The target is a DUF3717 domain-containing protein from Chromobacteriaceae, and the sequence used may be just one domain of it. The site spans two helical stretches and nearby loops, mixing hydrophobic and polar side chains.

Target sequence: MERITIQELQRAIGRCIHAEQKEPYRLPADASKMANVFGQMIYYQVDSWPVDDMKASEVEAFLRWKH

The binder is a 119-residue nanobody (VHH), starting from: QVQLVESGGGLVQAGGTLKLSCAASGSIFDDDFMAWYRQAPGKQRELVASILYGVITIYADSVKGRFTISKDNAENTLYLRMNSLKPEDTAVYYCKAMLFGEYGTTDYWGQGTQVTVSS

Computed backbone of the complex, before any changes:
Amino acid sequence: MERITIQELQRAIGRCIHAEQKEPYRLPADASKMANVFGQMIYYQVDSWPVDDMKASEVEAFLRWKH
Amino acid sequence: QVQLVESGGGLVQAGGTLKLSCAASGSIFDDDFMAWYRQAPGKQRELVASILYGVITIYADSVKGRFTISKDNAENTLYLRMNSLKPEDTAVYYCKAMLFGEYGTTDYWGQGTQVTVSS
């Protein structure tokens, strides 16, 4: 996996939120990490992001929720 | 398929408050991305605020603490509450929706609403 798409990331965030969010004002840790990457993609107006430009914790969060 | 209609813009004095609305027609779901952008004359369109899943919010640094994005899913309407307005906030404000598909995204834009902040 060299790059992740904005659709894959959005779905992974959704899976994490659905499974782990207990309170409306508190994101699960993995969702927060993935949201950082999502925000960068929105800022730069791109539809994919290099895995090499992600922090290890962000990659791990994505891999836990990609399915 | 989706139409977005902004309202609530106008002329306001510096320090004032406005609330923008973006009514969506068509199929927009809770997992879709929605945002407010703005464009001042001679400048590029810029992100103001966005919301995903009702809970993941992003604000431009220039508006943090002053603007609040929210979404009413029952009314299918996106809001932007703008407090402590400055002349620098003068722009056309646009609503955007991004719908996620299997192979790509589909973007929808509103027509824009003018916000003018007098000094």

All structures and binding effects here come from modelling, and none is an experimental finding. Numbering is sequential along each chain and follows no antibody scheme. Each step edits the incumbent, the best design so far, and is compared with it. Edited residues are the binder's, and the residues they touch are the target's.

## Step 1

Y53->D/G101->M. In CDR2, Y53 hydrogen-bonds to Q10's side chain and backbone and packs along Q10, I13, G14 and I17. In CDR3, G101's backbone bonds to R11. The edits are predicted to hurt binding badly. Both replacements only graze the target, and a short, charged aspartate probably cannot cover the helix as the ring does.

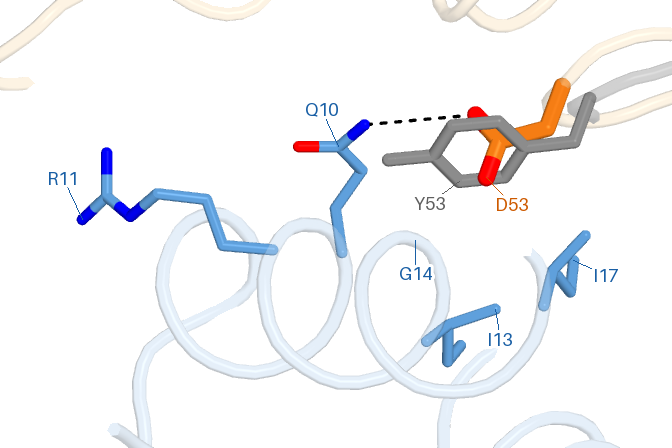
Y53->D beside target Q10, I13, G14 and I17, with the old side chain gray, the new one orange and target residues blue. Dashes in these pictures mark polar contacts in a single prediction; the text follows the consensus of the predictions, so the two can differ.

## Step 2

L52->F/V55->I. These CDR2 residues rest on F38 and L27, respectively. The variant is dropped, with far worse predicted binding. I55 keeps L27, and F52 adds Q10 and I13. Binder T105 gains a hydrogen bond to Q7, but Y53 loses its hold on Q10, so the new ring may crowd its neighbour.

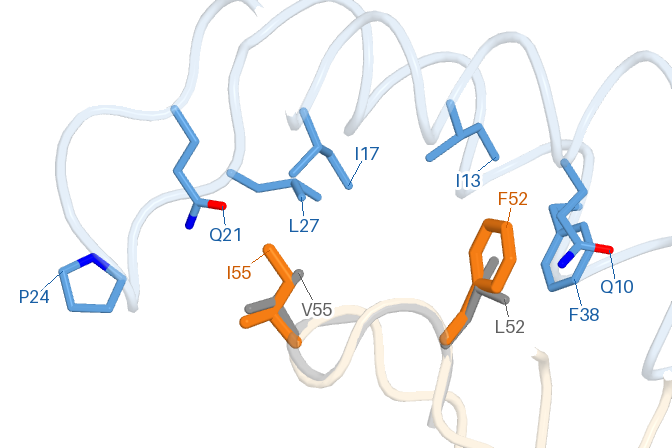
L52->F/V55->I with target Q10, I13, L27 and F38.

## Step 3

L52->W/Y53->L. L52 sits against F38, and Y53 spans the helix from Q10 to I17. The modelled hold is much looser. No reliable pose emerges, so contacts cannot explain the result, though leucine lacks tyrosine's hydrogen-bonding group.

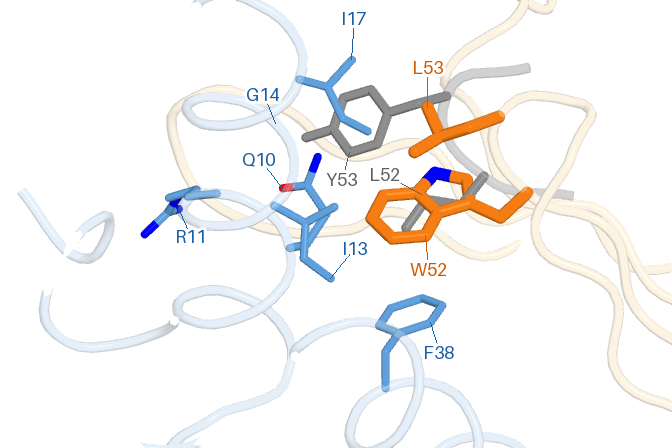
L52->W/Y53->L with target Q10, I13, I17 and F38.

## Step 4

F33->I/G104->T. F33 in CDR1 lies on F38 and I42, and G104 in CDR3 bonds to Q7 through its backbone. The variant is predicted to engage less strongly than the incumbent. I33 keeps both partners, but T104 loses the bond, as does binder G101 with R11. A side chain at 104 may disturb the loop.

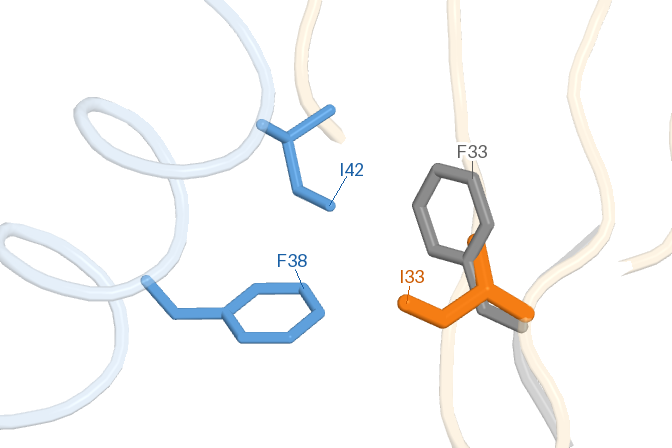
F33->I with target F38 and I42.

## Step 5

I56->Y/G104->S. I56 in CDR2 contacts L27 and A35, while G104 bonds to Q7. Calculations indicate that the pair disfavors complex formation. Y56 keeps the same partners, but S104 only brushes Q7. Even a small side chain seems to cost the backbone bond that glycine makes.

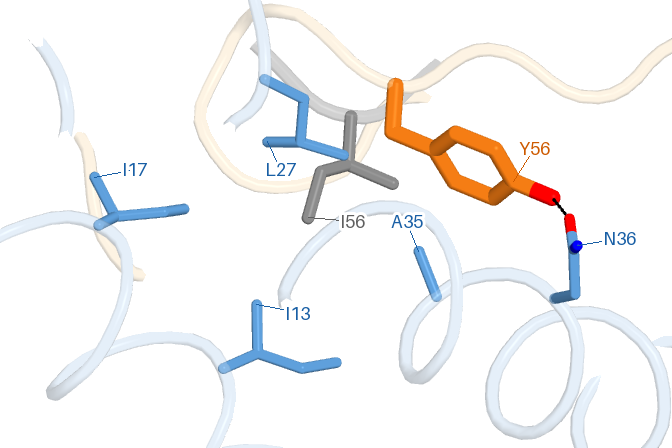
I56->Y with target L27 and A35.

## Step 6

V55->W/F100->Y. V55 touches L27, and F100 in CDR3 nestles among I6, Q7, Q10 and F38. The predicted hold is far weaker. The variant has no dependable pose, so excess bulk at either position is only a guess.

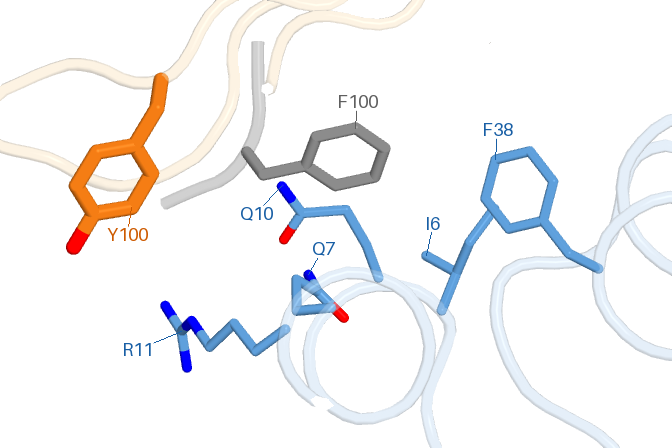
F100->Y, overlaid on the incumbent's pose, with target I6, Q7, Q10 and F38.

## Step 7

F33->V/I56->V. F33 covers F38 and I42, and I56 covers L27 and A35. The edits are predicted to help binding, and both carry forward. The valines keep those partners, while binder L47 reaches Y43 and binder M98 reaches I42. Smaller side chains may let the surfaces settle closer, although Y53 and G104 each give up a hydrogen bond.

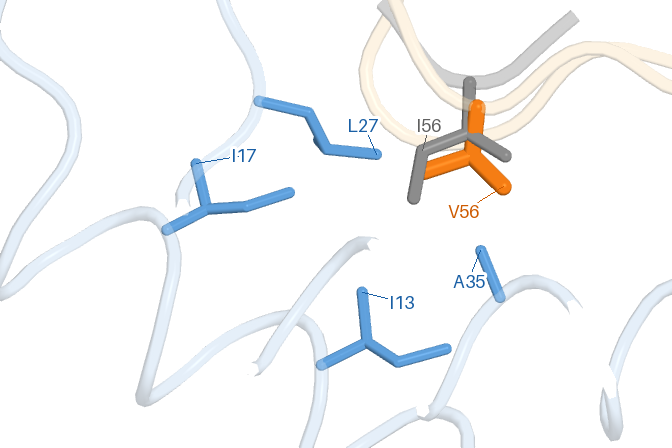
I56->V with target L27 and A35.

## Step 8

F100->W/E102->G. F100 packs against I6, Q7, Q10 and F38, and E102's backbone bonds to R11. Predicted binding is worse, and the variant is dropped. W100 misses F38 and G102 loses the R11 bond. These losses apparently outweigh Y53's renewed contact with Q10.

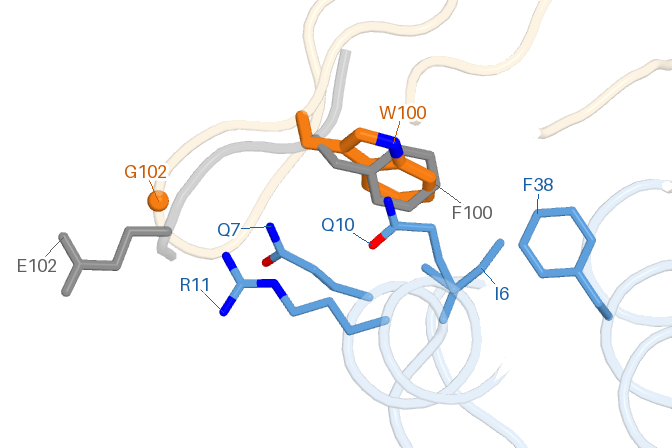
F100->W/E102->G with target Q7, Q10, R11 and F38.

## Step 9

I58->H/T105->H. I58 in CDR2 lies over G39, and T105 in CDR3 leans on Q7. The modelled hold is tighter, so both histidines join the incumbent. H58 stays on G39, while H105 packs against and hydrogen-bonds to target D47, an acid well suited to a histidine donor. Binder Y53 and G104 regain their bonds to Q10 and Q7, which may also contribute.

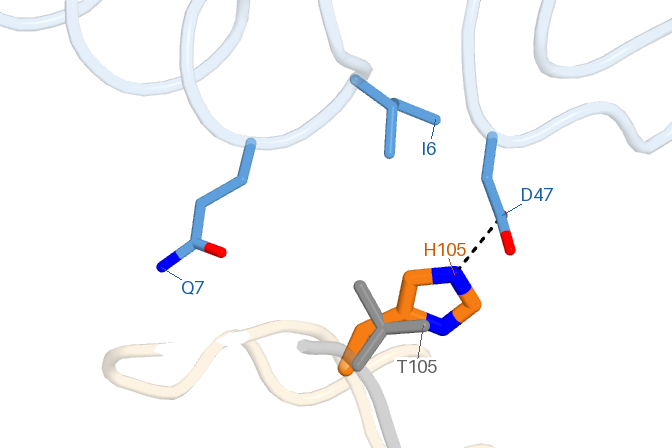
T105->H with target I6, Q7 and D47.

## Step 10

V55->I/T57->I. V55 meets L27, while T57 in CDR2 has no lasting target contact. The variant is predicted to engage more strongly and becomes the incumbent. I55 bridges I17 and L27, I57 still has no steady partner, and the backbone of binder R45 bonds to target Q45. Some packing by V33, V56 and H105 is lost. The longer reach at 55 plausibly helps, which would point to L52->F as the problem in step 2.

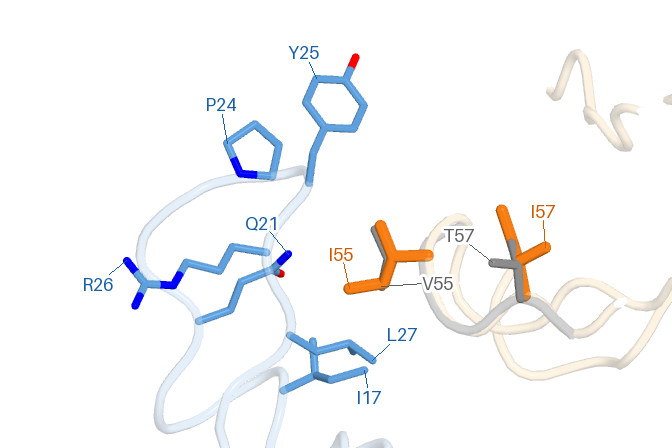
V55->I/T57->I with target I17 and L27.

## Step 11

S50->G/Y53->G. S50 in CDR2 just grazes I42, whereas Y53 bonds to Q10 and covers I13, G14 and I17. Calculations indicate that this strongly disfavors the complex. G53 only brushes I17, the pose shifts, and binder framework residues Y37 and R45 lose their bonds to I42 and Q45. The tyrosine may help position the whole binder.

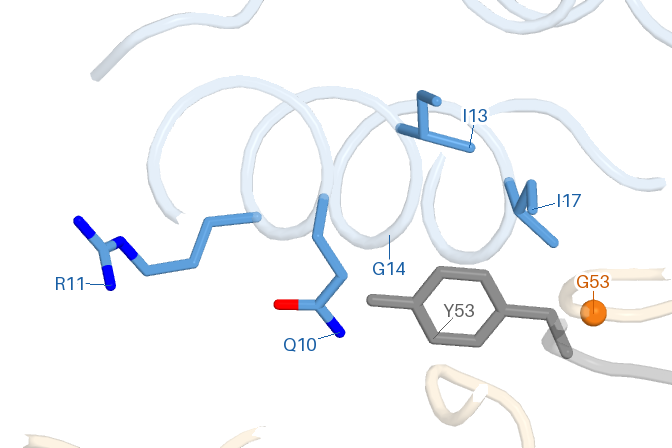
Y53->G with target Q10, I13, G14 and I17.

## Step 12

D31->L/Y53->N. D31 in CDR1 bonds to Q10 through its backbone, and Y53 shares that partner. The predicted hold is much weaker. L31 keeps its bond and adds G14, but N53 barely reaches I17 and Q21. A small polar group appears to be no substitute for the ring.

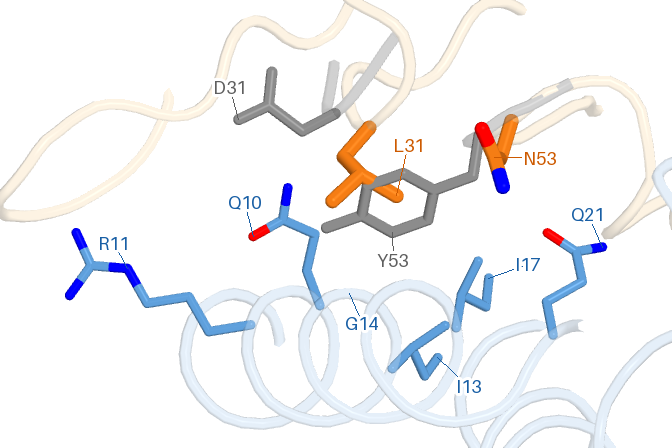
D31->L/Y53->N with target Q10, G14, I17 and Q21.

## Step 13

V33->E/F100->K. V33 rests on F38, and F100 on I6, Q7 and Q10. The edits are predicted to hurt binding severely. There is no trustworthy pose to inspect, but burying charges at two hydrophobic contacts is likely to be costly.

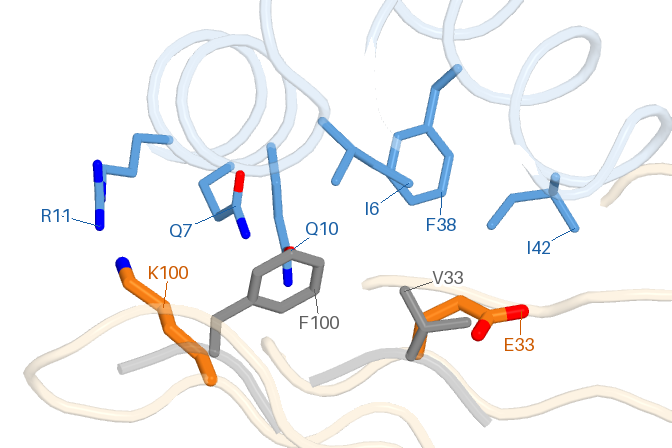
V33->E/F100->K with target I6, Q7, Q10 and F38.

## Step 14

S50->Y/F100->N. S50 skims I42, and F100 sits against I6, Q7 and Q10. This variant is dropped, as it is expected to bind far worse. Y50 packs on F38, G39 and I42 and bonds to G39's backbone. N100 bonds to Q10 and R11 but leaves I6. The new bonds evidently fail to offset that loss and the release of target I42 and Q45 by binder Y37 and R45.

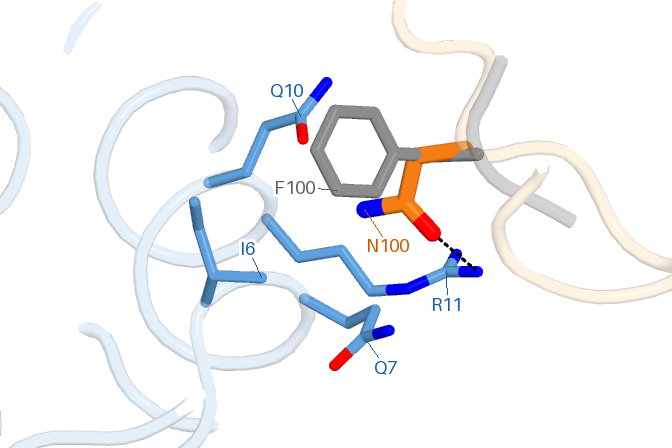
F100->N with target I6, Q7, Q10 and R11.

## Step 15

F100->W/G101->D. F100 contacts I6, Q7 and Q10, and G101's backbone bonds to Q7 and R11. The modelled hold is far looser. Both replacements keep only Q7, and binder G104 and H105 lose their bonds to Q7 and D47. CDR3 seems unable to seat the larger pair, even with an acid near R11.

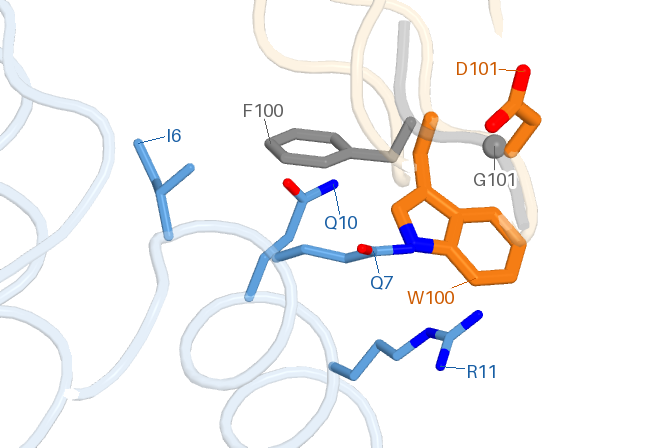
F100->W/G101->D with target I6, Q7, Q10 and R11.

## Step 16

Y53->L/H58->D. Y53 bonds to Q10 and lies along I13, G14 and I17. H58 covers A35 and G39 and bonds to A35's backbone. The variant is predicted to engage far less strongly than the incumbent. L53 retains only I17, and D58 hardly meets the target. Both rings probably supply reach and hydrogen bonding that the replacements cannot match.

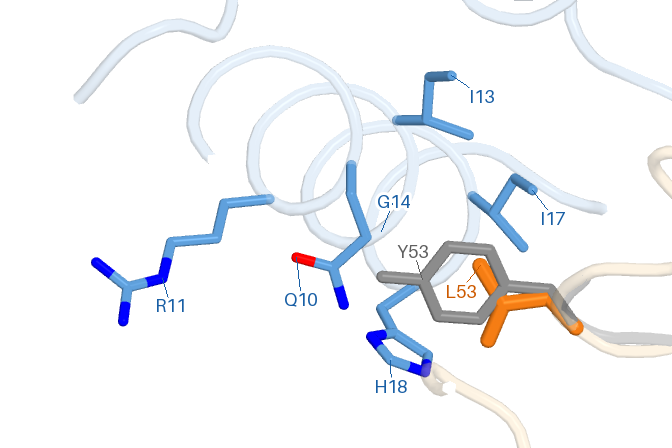
Y53->L with target Q10, I13, G14 and I17.

## Step 17

V56->L/M98->F. V56 packs against L27, and M98 in CDR3 lightly touches I6 and I42. Calculations indicate that the pair strongly disfavors complex formation. L56 trades L27 for I13, A35 and F38, and F98 settles on I42. These contacts do not explain so large a drop.

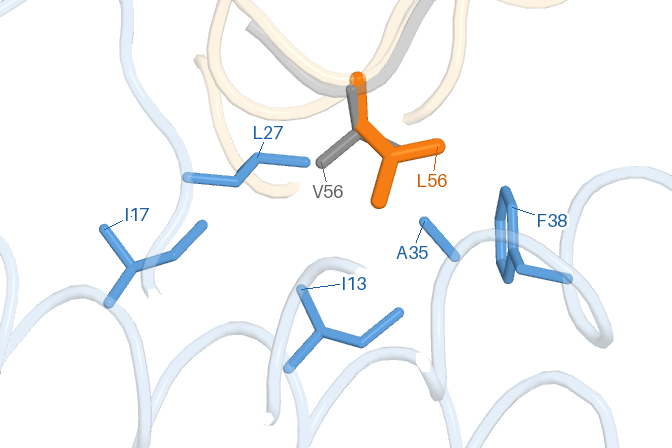
V56->L with target I13, L27, A35 and F38.

## The resulting design

The best design comes from step 10 and carries F33->V/V55->I/I56->V/T57->I/I58->H/T105->H. It is predicted to bind far better than the starting nanobody, with a confidently modelled interface.

Final sequence: QVQLVESGGGLVQAGGTLKLSCAASGSIFDDDVMAWYRQAPGKQRELVASILYGIVIHYADSVKGRFTISKDNAENTLYLRMNSLKPEDTAVYYCKAMLFGEYGHTDYWGQGTQVTVSS

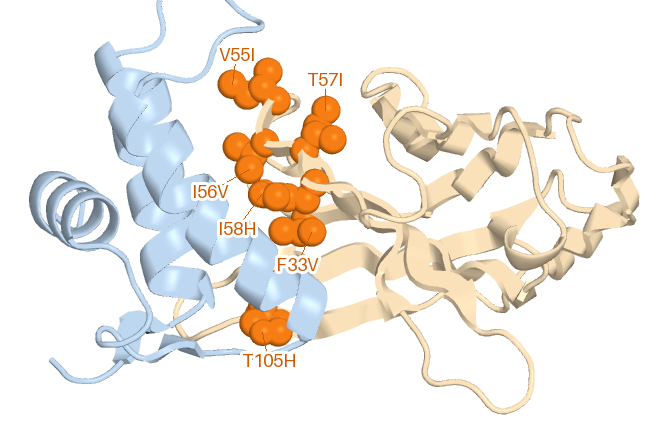
The final complex, with the target pale blue, the binder pale orange and side chains that differ from the start as orange spheres.

## What the target wants

Because edits come in pairs, preferences at single positions are inferences. The predictions favor two aromatic anchors on the target's first helix: binder Y53, bonding to Q10 and covering I13, G14 and I17, and binder F100, against I6, Q7 and Q10. Every variant replacing either fares worse, even with another aromatic at 100. Binder D31, G101, E102 and G104 supply backbone bonds to Q7, Q10 and R11, with glycine preferred at 101 and 104.

The hydrophobic patch of target I17, L27, F38, I42 and Y43 suits modest aliphatic side chains, here binder V33, L47, L52, I55 and V56. Around it, the models favor histidines at binder 58 and 105, bonding to target A35's backbone and D47, and framework Y37 and R45, bonding to target I42 and Q45.

The predictions argue against large rings at binder 52, charges in place of the packing residues at 33, 53, 58 and 100, and new contacts gained at the expense of the anchors or framework bonds.